# Tuning a minibinder against a Pseudomonas short-chain dehydrogenase

The target, a short-chain dehydrogenase from Pseudomonas (possibly one domain of it): MNGYIPLQHTPADNPVLLINPHAPLVDLLACADQRIRALHKLMNSLSGMTAQTADASDLFQIADIASLLLGDGVALLDVAQGQALEWANKAF

The starting 94-residue minibinder: SSIINALILGLLDSIIRLVALTAIAKGKDPEEIIKKYEKFKEEEQEAIRKFKEGKNKEAFEIIKDVLDELIEVATSPSNIEIIKSLKKFVEKQQ

The site is helical. Hydrophobic target residues such as Leu29, Ile36, Met43, Leu70 and Leu77 lie alongside polar Arg37, His40, Asp78 and Gln81, and the binder meets them mainly with helices 1 and 4. Every structure here is predicted, and every outcome is computed from its interface rather than measured.

## Candidate 1

Q: Binder Arg17, on helix 1, forms a salt bridge with target Asp78, hydrogen-bonds to Gln81 and the Val74 backbone, and rests on Leu77. Could R17H weaken the interaction?

A: Yes, predicted binding is far weaker, so the starting design stays. The candidate cannot be placed reliably on the target. Histidine, shorter and mostly neutral, probably cannot sustain arginine's polar network.

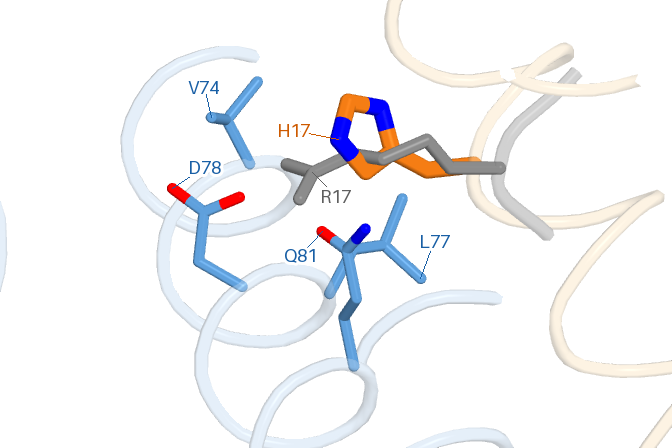
R17H, with the old side chain gray, the new one orange, and target Val74, Leu77, Asp78 and Gln81 blue. Each close-up shows one of several predicted models, with close polar atoms joined by dashes; the text follows the consensus of the predictions, so the two can differ.

## Candidate 2

Q: Binder Thr22, on helix 1, only grazes target Leu29. Is the effect of T22Y on affinity positive, negative, or null?

A: Essentially null, as predicted, and threonine stays. Tyrosine settles against target Leu29, but that extra contact apparently adds little.

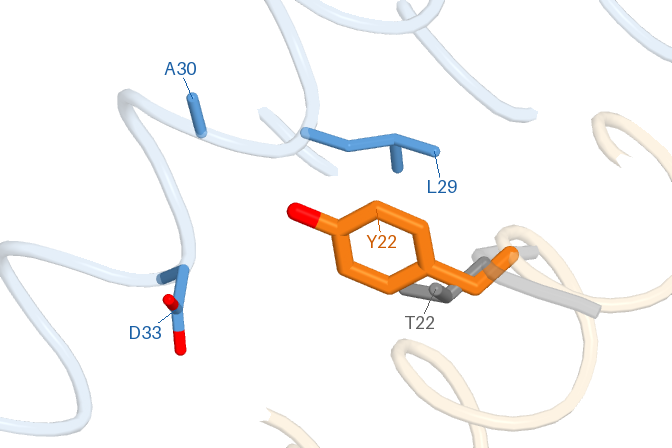
T22Y beside target Leu29, Ala30 and Asp33.

## Candidate 3

Q: Binder Ile82, on helix 4, lies against target Ile36, Arg37 and His40. Up, down, or flat: how does I82L affect binding?

A: Up, in the prediction, making this the running best. Leucine keeps target Arg37 and His40 but leaves Ile36. Binder Leu11 and Ile15 now meet that residue, while binder Leu18 reaches target Leu29. Moving the side chain's branch outward may let helix 1 seat more closely.

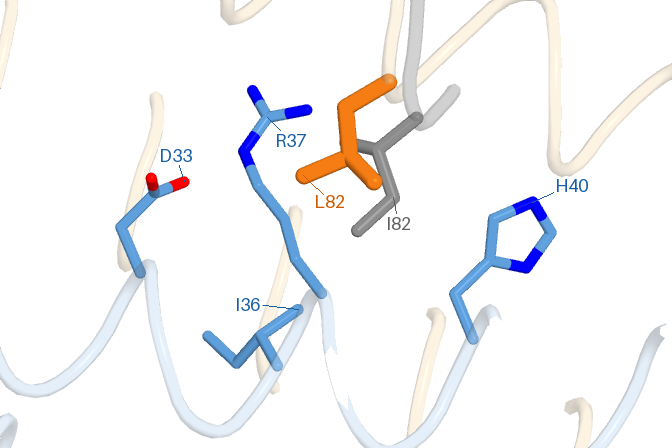
I82L with target Asp33, Ile36, Arg37 and His40.

## Candidate 4

Q: Binder Leu21 (helix 1) touches target Leu29, Ala80 and Gln81; binder Ile34 (helix 2) has no steady partner; binder Ser85 (helix 4) hydrogen-bonds to target His40. Can you help me understand how L21Y/I34V/S85N affects recognition?

A: Predicted recognition suffers greatly, and all three are dropped. Tyrosine trades target Ala80 for Leu77 and Ala84, while asparagine touches His40 without the hydrogen bond. That loss may matter, but no single mutation can be blamed.

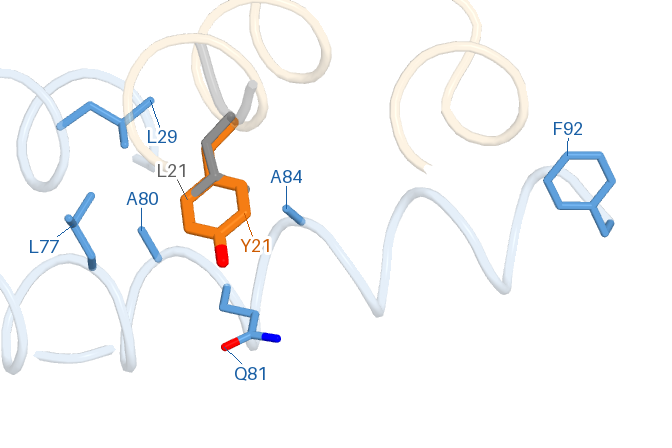
L21Y among target Leu29, Leu77, Ala80, Gln81 and Ala84.

## Candidate 5

Q: Binder Ser85 both touches and hydrogen-bonds to target His40. Following S85D, how does the binder compare with the running best?

A: It is predicted to bind worse, so serine stays. Aspartate keeps the contact but not the bond. Binder Leu82 and Leu86 also lose target His40, and binder Phe89 loses target Asn44. A small neutral hydroxyl seems to fit here better than a carboxylate, which is costly to shield from water.

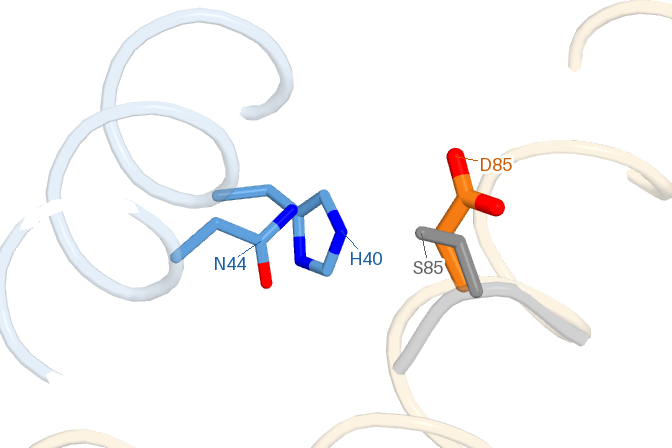
S85D near target His40 and Asn44.

## Candidate 6

Q: Binder Ile3, early in helix 1, brushes target Leu59 and Ala63. Is I3R predicted to strengthen or weaken binding?

A: It is predicted to weaken it, and is discarded. Arginine only skims target Leu59, Phe60 and Ala63, and binder Leu11 loses target Ile36. This nonpolar patch probably offers a charge no compensation.

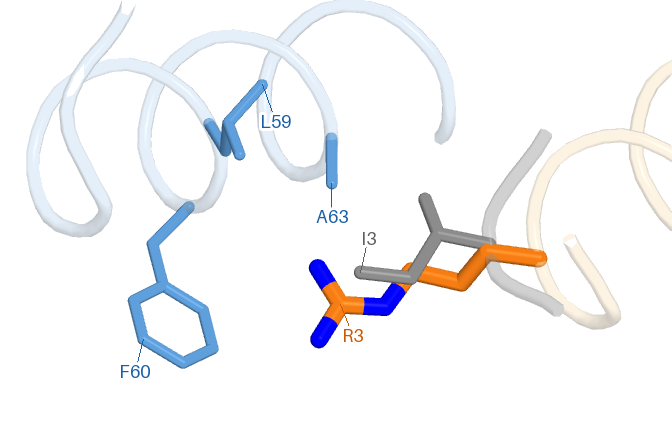
I3R facing target Leu59, Phe60 and Ala63.

## Candidate 7

Q: Binder Ala25, on helix 1, touches target Leu25, while binder Ile34 and Tyr37, on helix 2, make no lasting target contact. Could A25R/I34P/Y37I weaken the interaction?

A: Unlikely; predicted binding stays similar, and the running best stands. Arginine adds target Val26, and the other two positions remain unengaged. Binder Asn79 gains a hydrogen bond to target Arg37, but helix 1 loses some packing against target Ile36, Leu77 and Trp87. The gains and losses may cancel.

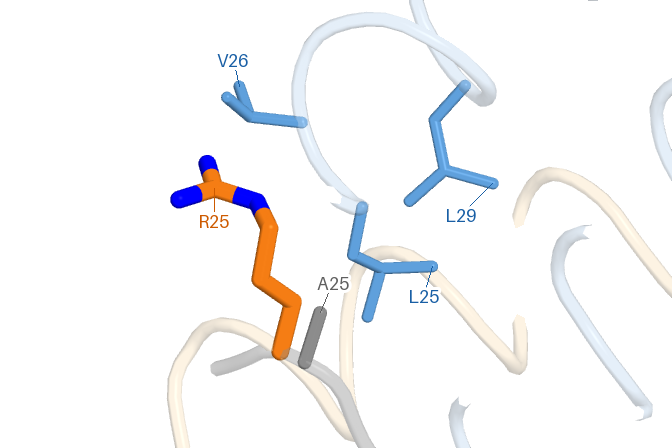
A25R with target Leu25, Val26 and Leu29.

## Candidate 8

Q: On helix 1, binder Leu11 nestles among target Ile36, Leu39, His40 and Met43, and binder Ser14 touches target Ile36. Binder Ser85 hydrogen-bonds to target His40. Does L11P/S14T/S85Q send binding up, down, or leave it flat?

A: Predicted binding goes sharply down, and nothing is kept. Proline contacts only target Leu39 and Leu70, threonine stays on Ile36, and glutamine loses the His40 bond. Proline lacks a backbone amide hydrogen and may distort helix 1, though its share is not isolated.

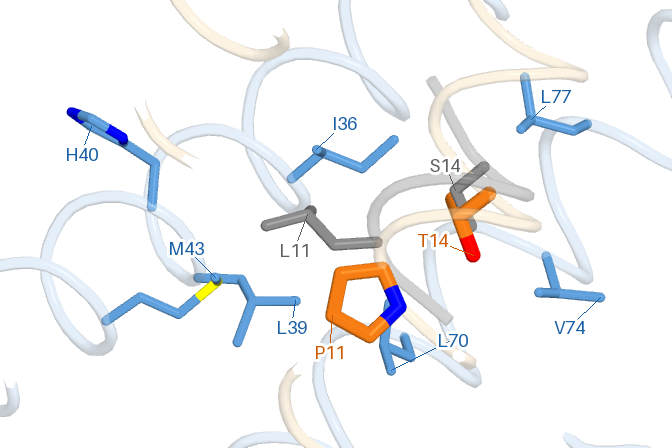
L11P/S14T with target Ile36, Leu39, His40, Met43 and Leu70.

## Candidate 9

Q: Binder Ser14 touches only target Ile36. I wonder, what does S14L do to recognition?

A: Predicted recognition improves, giving a new running best. Leucine spans target Ile36, Leu70, Gly73, Val74 and Leu77. It likely fills a hydrophobic hollow between target helices that serine leaves mostly empty, outweighing contacts lost elsewhere.

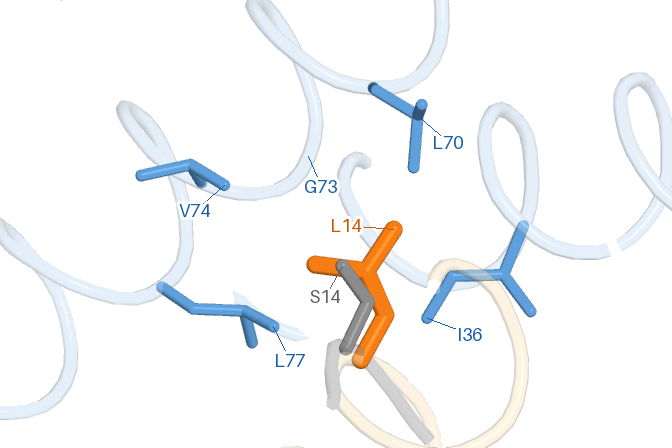
S14L among target Ile36, Leu70, Gly73, Val74 and Leu77.

## Candidate 10

Q: Binder Arg17 bonds to target Asp78, Gln81 and the Leu77 backbone. On helix 4, binder Glu81 forms a salt bridge with target Arg37, and binder Ser85 hydrogen-bonds to target His40. Following R17F/E81D/S85R, how does binding compare with the running best?

A: It is predicted to be far worse, and the set is rejected. No dependable bound arrangement emerges. Losing Arg17 is a plausible cause, given R17H, but the other mutations may contribute.

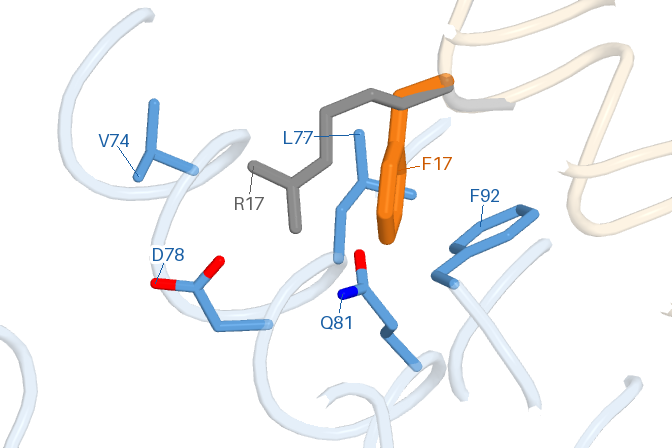
R17F overlaid on the earlier design's pose, with target Val74, Leu77, Asp78 and Gln81.

## Candidate 11

Q: Binder Ile15, on helix 1, leans on target Ile36. Is I15V predicted to strengthen or weaken binding?

A: Neither; predicted binding stays about the same, and isoleucine remains. The shorter valine scarcely reaches target Ile36, suggesting that this contact is secondary.

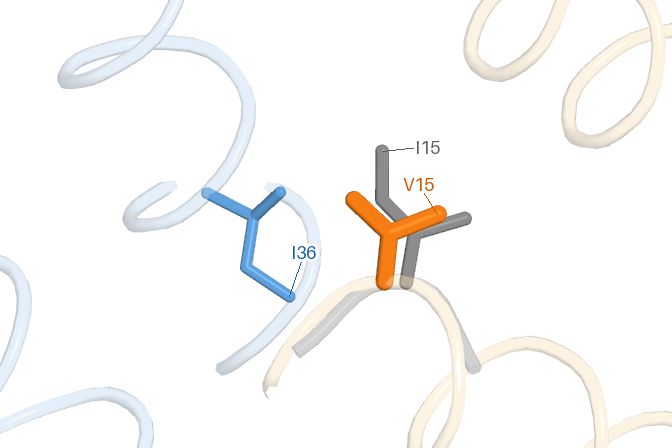
I15V beside target Ile36.

## Candidate 12

Q: Binder Ile3 now touches target Leu46, binder Ala25 meets target Leu25, and binder Leu86, on helix 4, has a backbone hydrogen bond with target His40. Could I3L/A25E/L86F weaken the interaction?

A: Unlikely; it is expected to strengthen it, and all three join the running best. Leucine only brushes target Leu59 and Ala63, while glutamate stretches across Leu25, Val26 and Leu29. Binder Phe86 and Phe89 now both lie against target His40. Broader packing may explain the gain, but the credit cannot be divided.

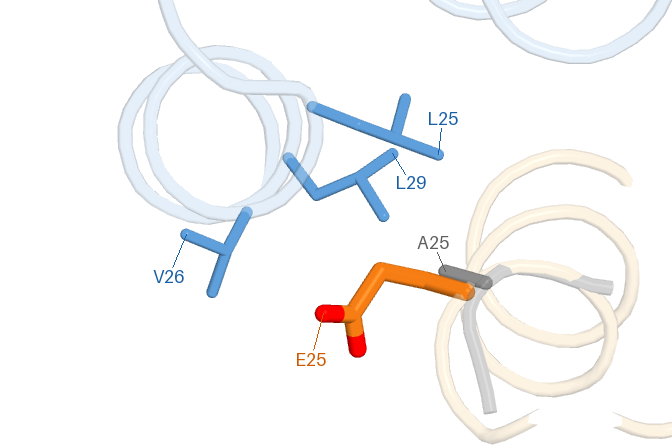
A25E with target Leu25, Val26 and Leu29.

## Candidate 13

Q: Binder Leu21 sits against target Leu29, Ala80 and Gln81. Is the effect of L21F on affinity positive, negative, or null?

A: The computed effect is about null, so leucine stays. Phenylalanine adds target Ala84, and a hydrogen bond to target Gln81 now comes from binder Tyr37 instead of Arg17. The ring seems to fit without a net benefit.

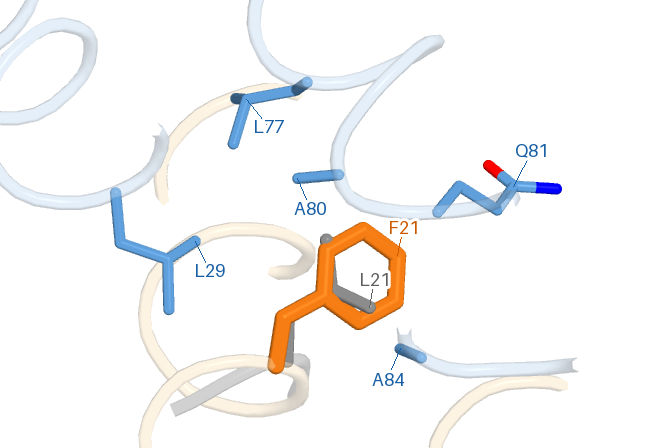
L21F among target Leu29, Leu77, Ala80, Gln81 and Ala84.

## Candidate 14

Q: Binder Leu82 rests on target Arg37. Up, down, or flat: what does L82P do to binding?

A: Far down, by prediction, so leucine remains. Proline hardly meets target Arg37 and His40. Binder Ser78 loses a hydrogen bond to target Arg37, and binder Phe89 leaves target His40 and Asn44. Such spread-out losses suggest that proline disturbs helix 4.

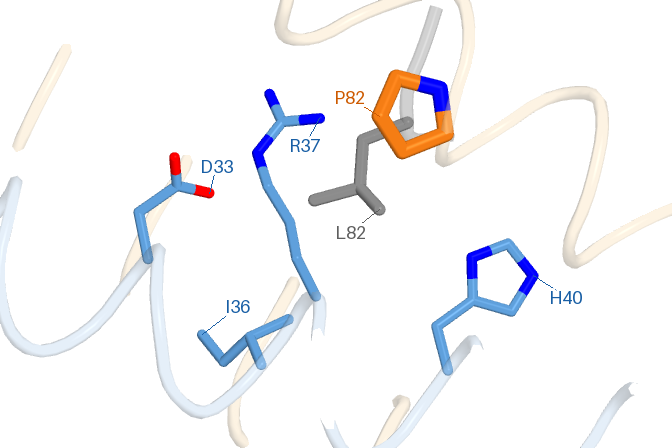
L82P with target Asp33, Ile36, Arg37 and His40.

## Candidate 15

Q: Binder Leu11 contacts target Ile36, Leu39, His40 and Met43. Does L11F move binding up, down, or leave it flat?

A: Predicted binding is roughly flat, and leucine is retained. Phenylalanine keeps the same partners, while packing against target His40 shifts from binder Phe86 and Phe89 to Leu82 and Ser85. Either large hydrophobic side chain appears to suit this spot.

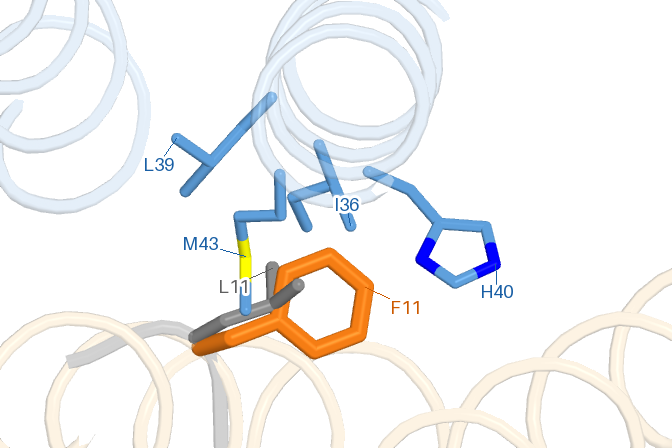
L11F among target Ile36, Leu39, His40 and Met43.

## Candidate 16

Q: Binder Leu14 spans target Ile36, Leu70, Gly73, Val74 and Leu77; binder Glu25 covers target Leu25, Val26 and Leu29; binder Leu82 touches target Arg37. Could you explain how L14V/E25V/L82W affects recognition?

A: Modelled recognition suffers badly, and the running best stands. Binder Val14 loses target Gly73 and Val74, and binder Val25 loses target Val26. Tryptophan adds target Ile36 and a His40 hydrogen bond, yet binder Leu11 and Leu18 both come off Ile36. An underfilled hollow or crowding by tryptophan could each contribute.

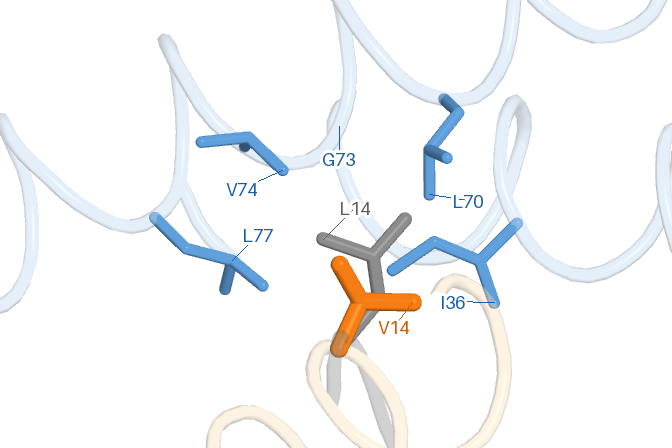
L14V among target Ile36, Leu70, Gly73, Val74 and Leu77.

## What this target wants

The overall best is candidate 12, which carries I3L/S14L/A25E/I82L/L86F and is predicted to bind far better than the start, with a confidently modelled interface.

Its sequence: SSLINALILGLLDLIIRLVALTAIEKGKDPEEIIKKYEKFKEEEQEAIRKFKEGKNKEAFEIIKDVLDELIEVATSPSNIELIKSFKKFVEKQQ

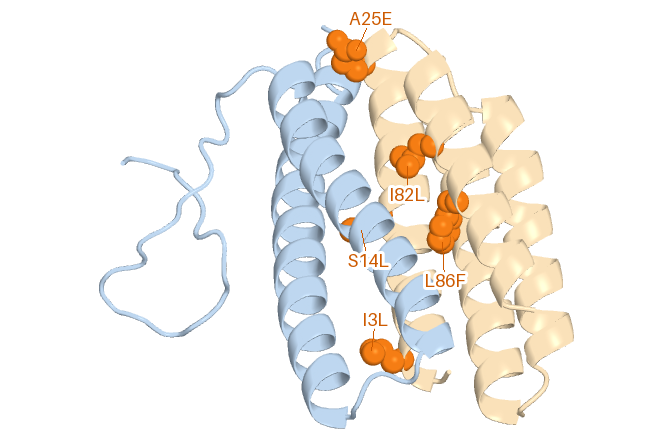
The final complex, with the target pale blue, the binder pale orange, and side chains that differ from the start as orange spheres.

On binder helix 1, the predictions favor a hydrophobic face: leucine at 14 reaching between the target helices, and leucine or phenylalanine at 11 and 21. Beside it, Arg17 supplies a long, charged link to target Asp78 and Gln81.

On helix 4, they favor leucine at 82 against target Arg37 and a small serine at 85 bonding to target His40. Binder Leu3, Glu25 and Phe86 are supported only as a group.

They argue against replacing binder Arg17, putting arginine at 3 or aspartate at 85, and placing proline within either contact helix. Extra aromatic bulk at 11, 21 or 22 brings no clear predicted gain.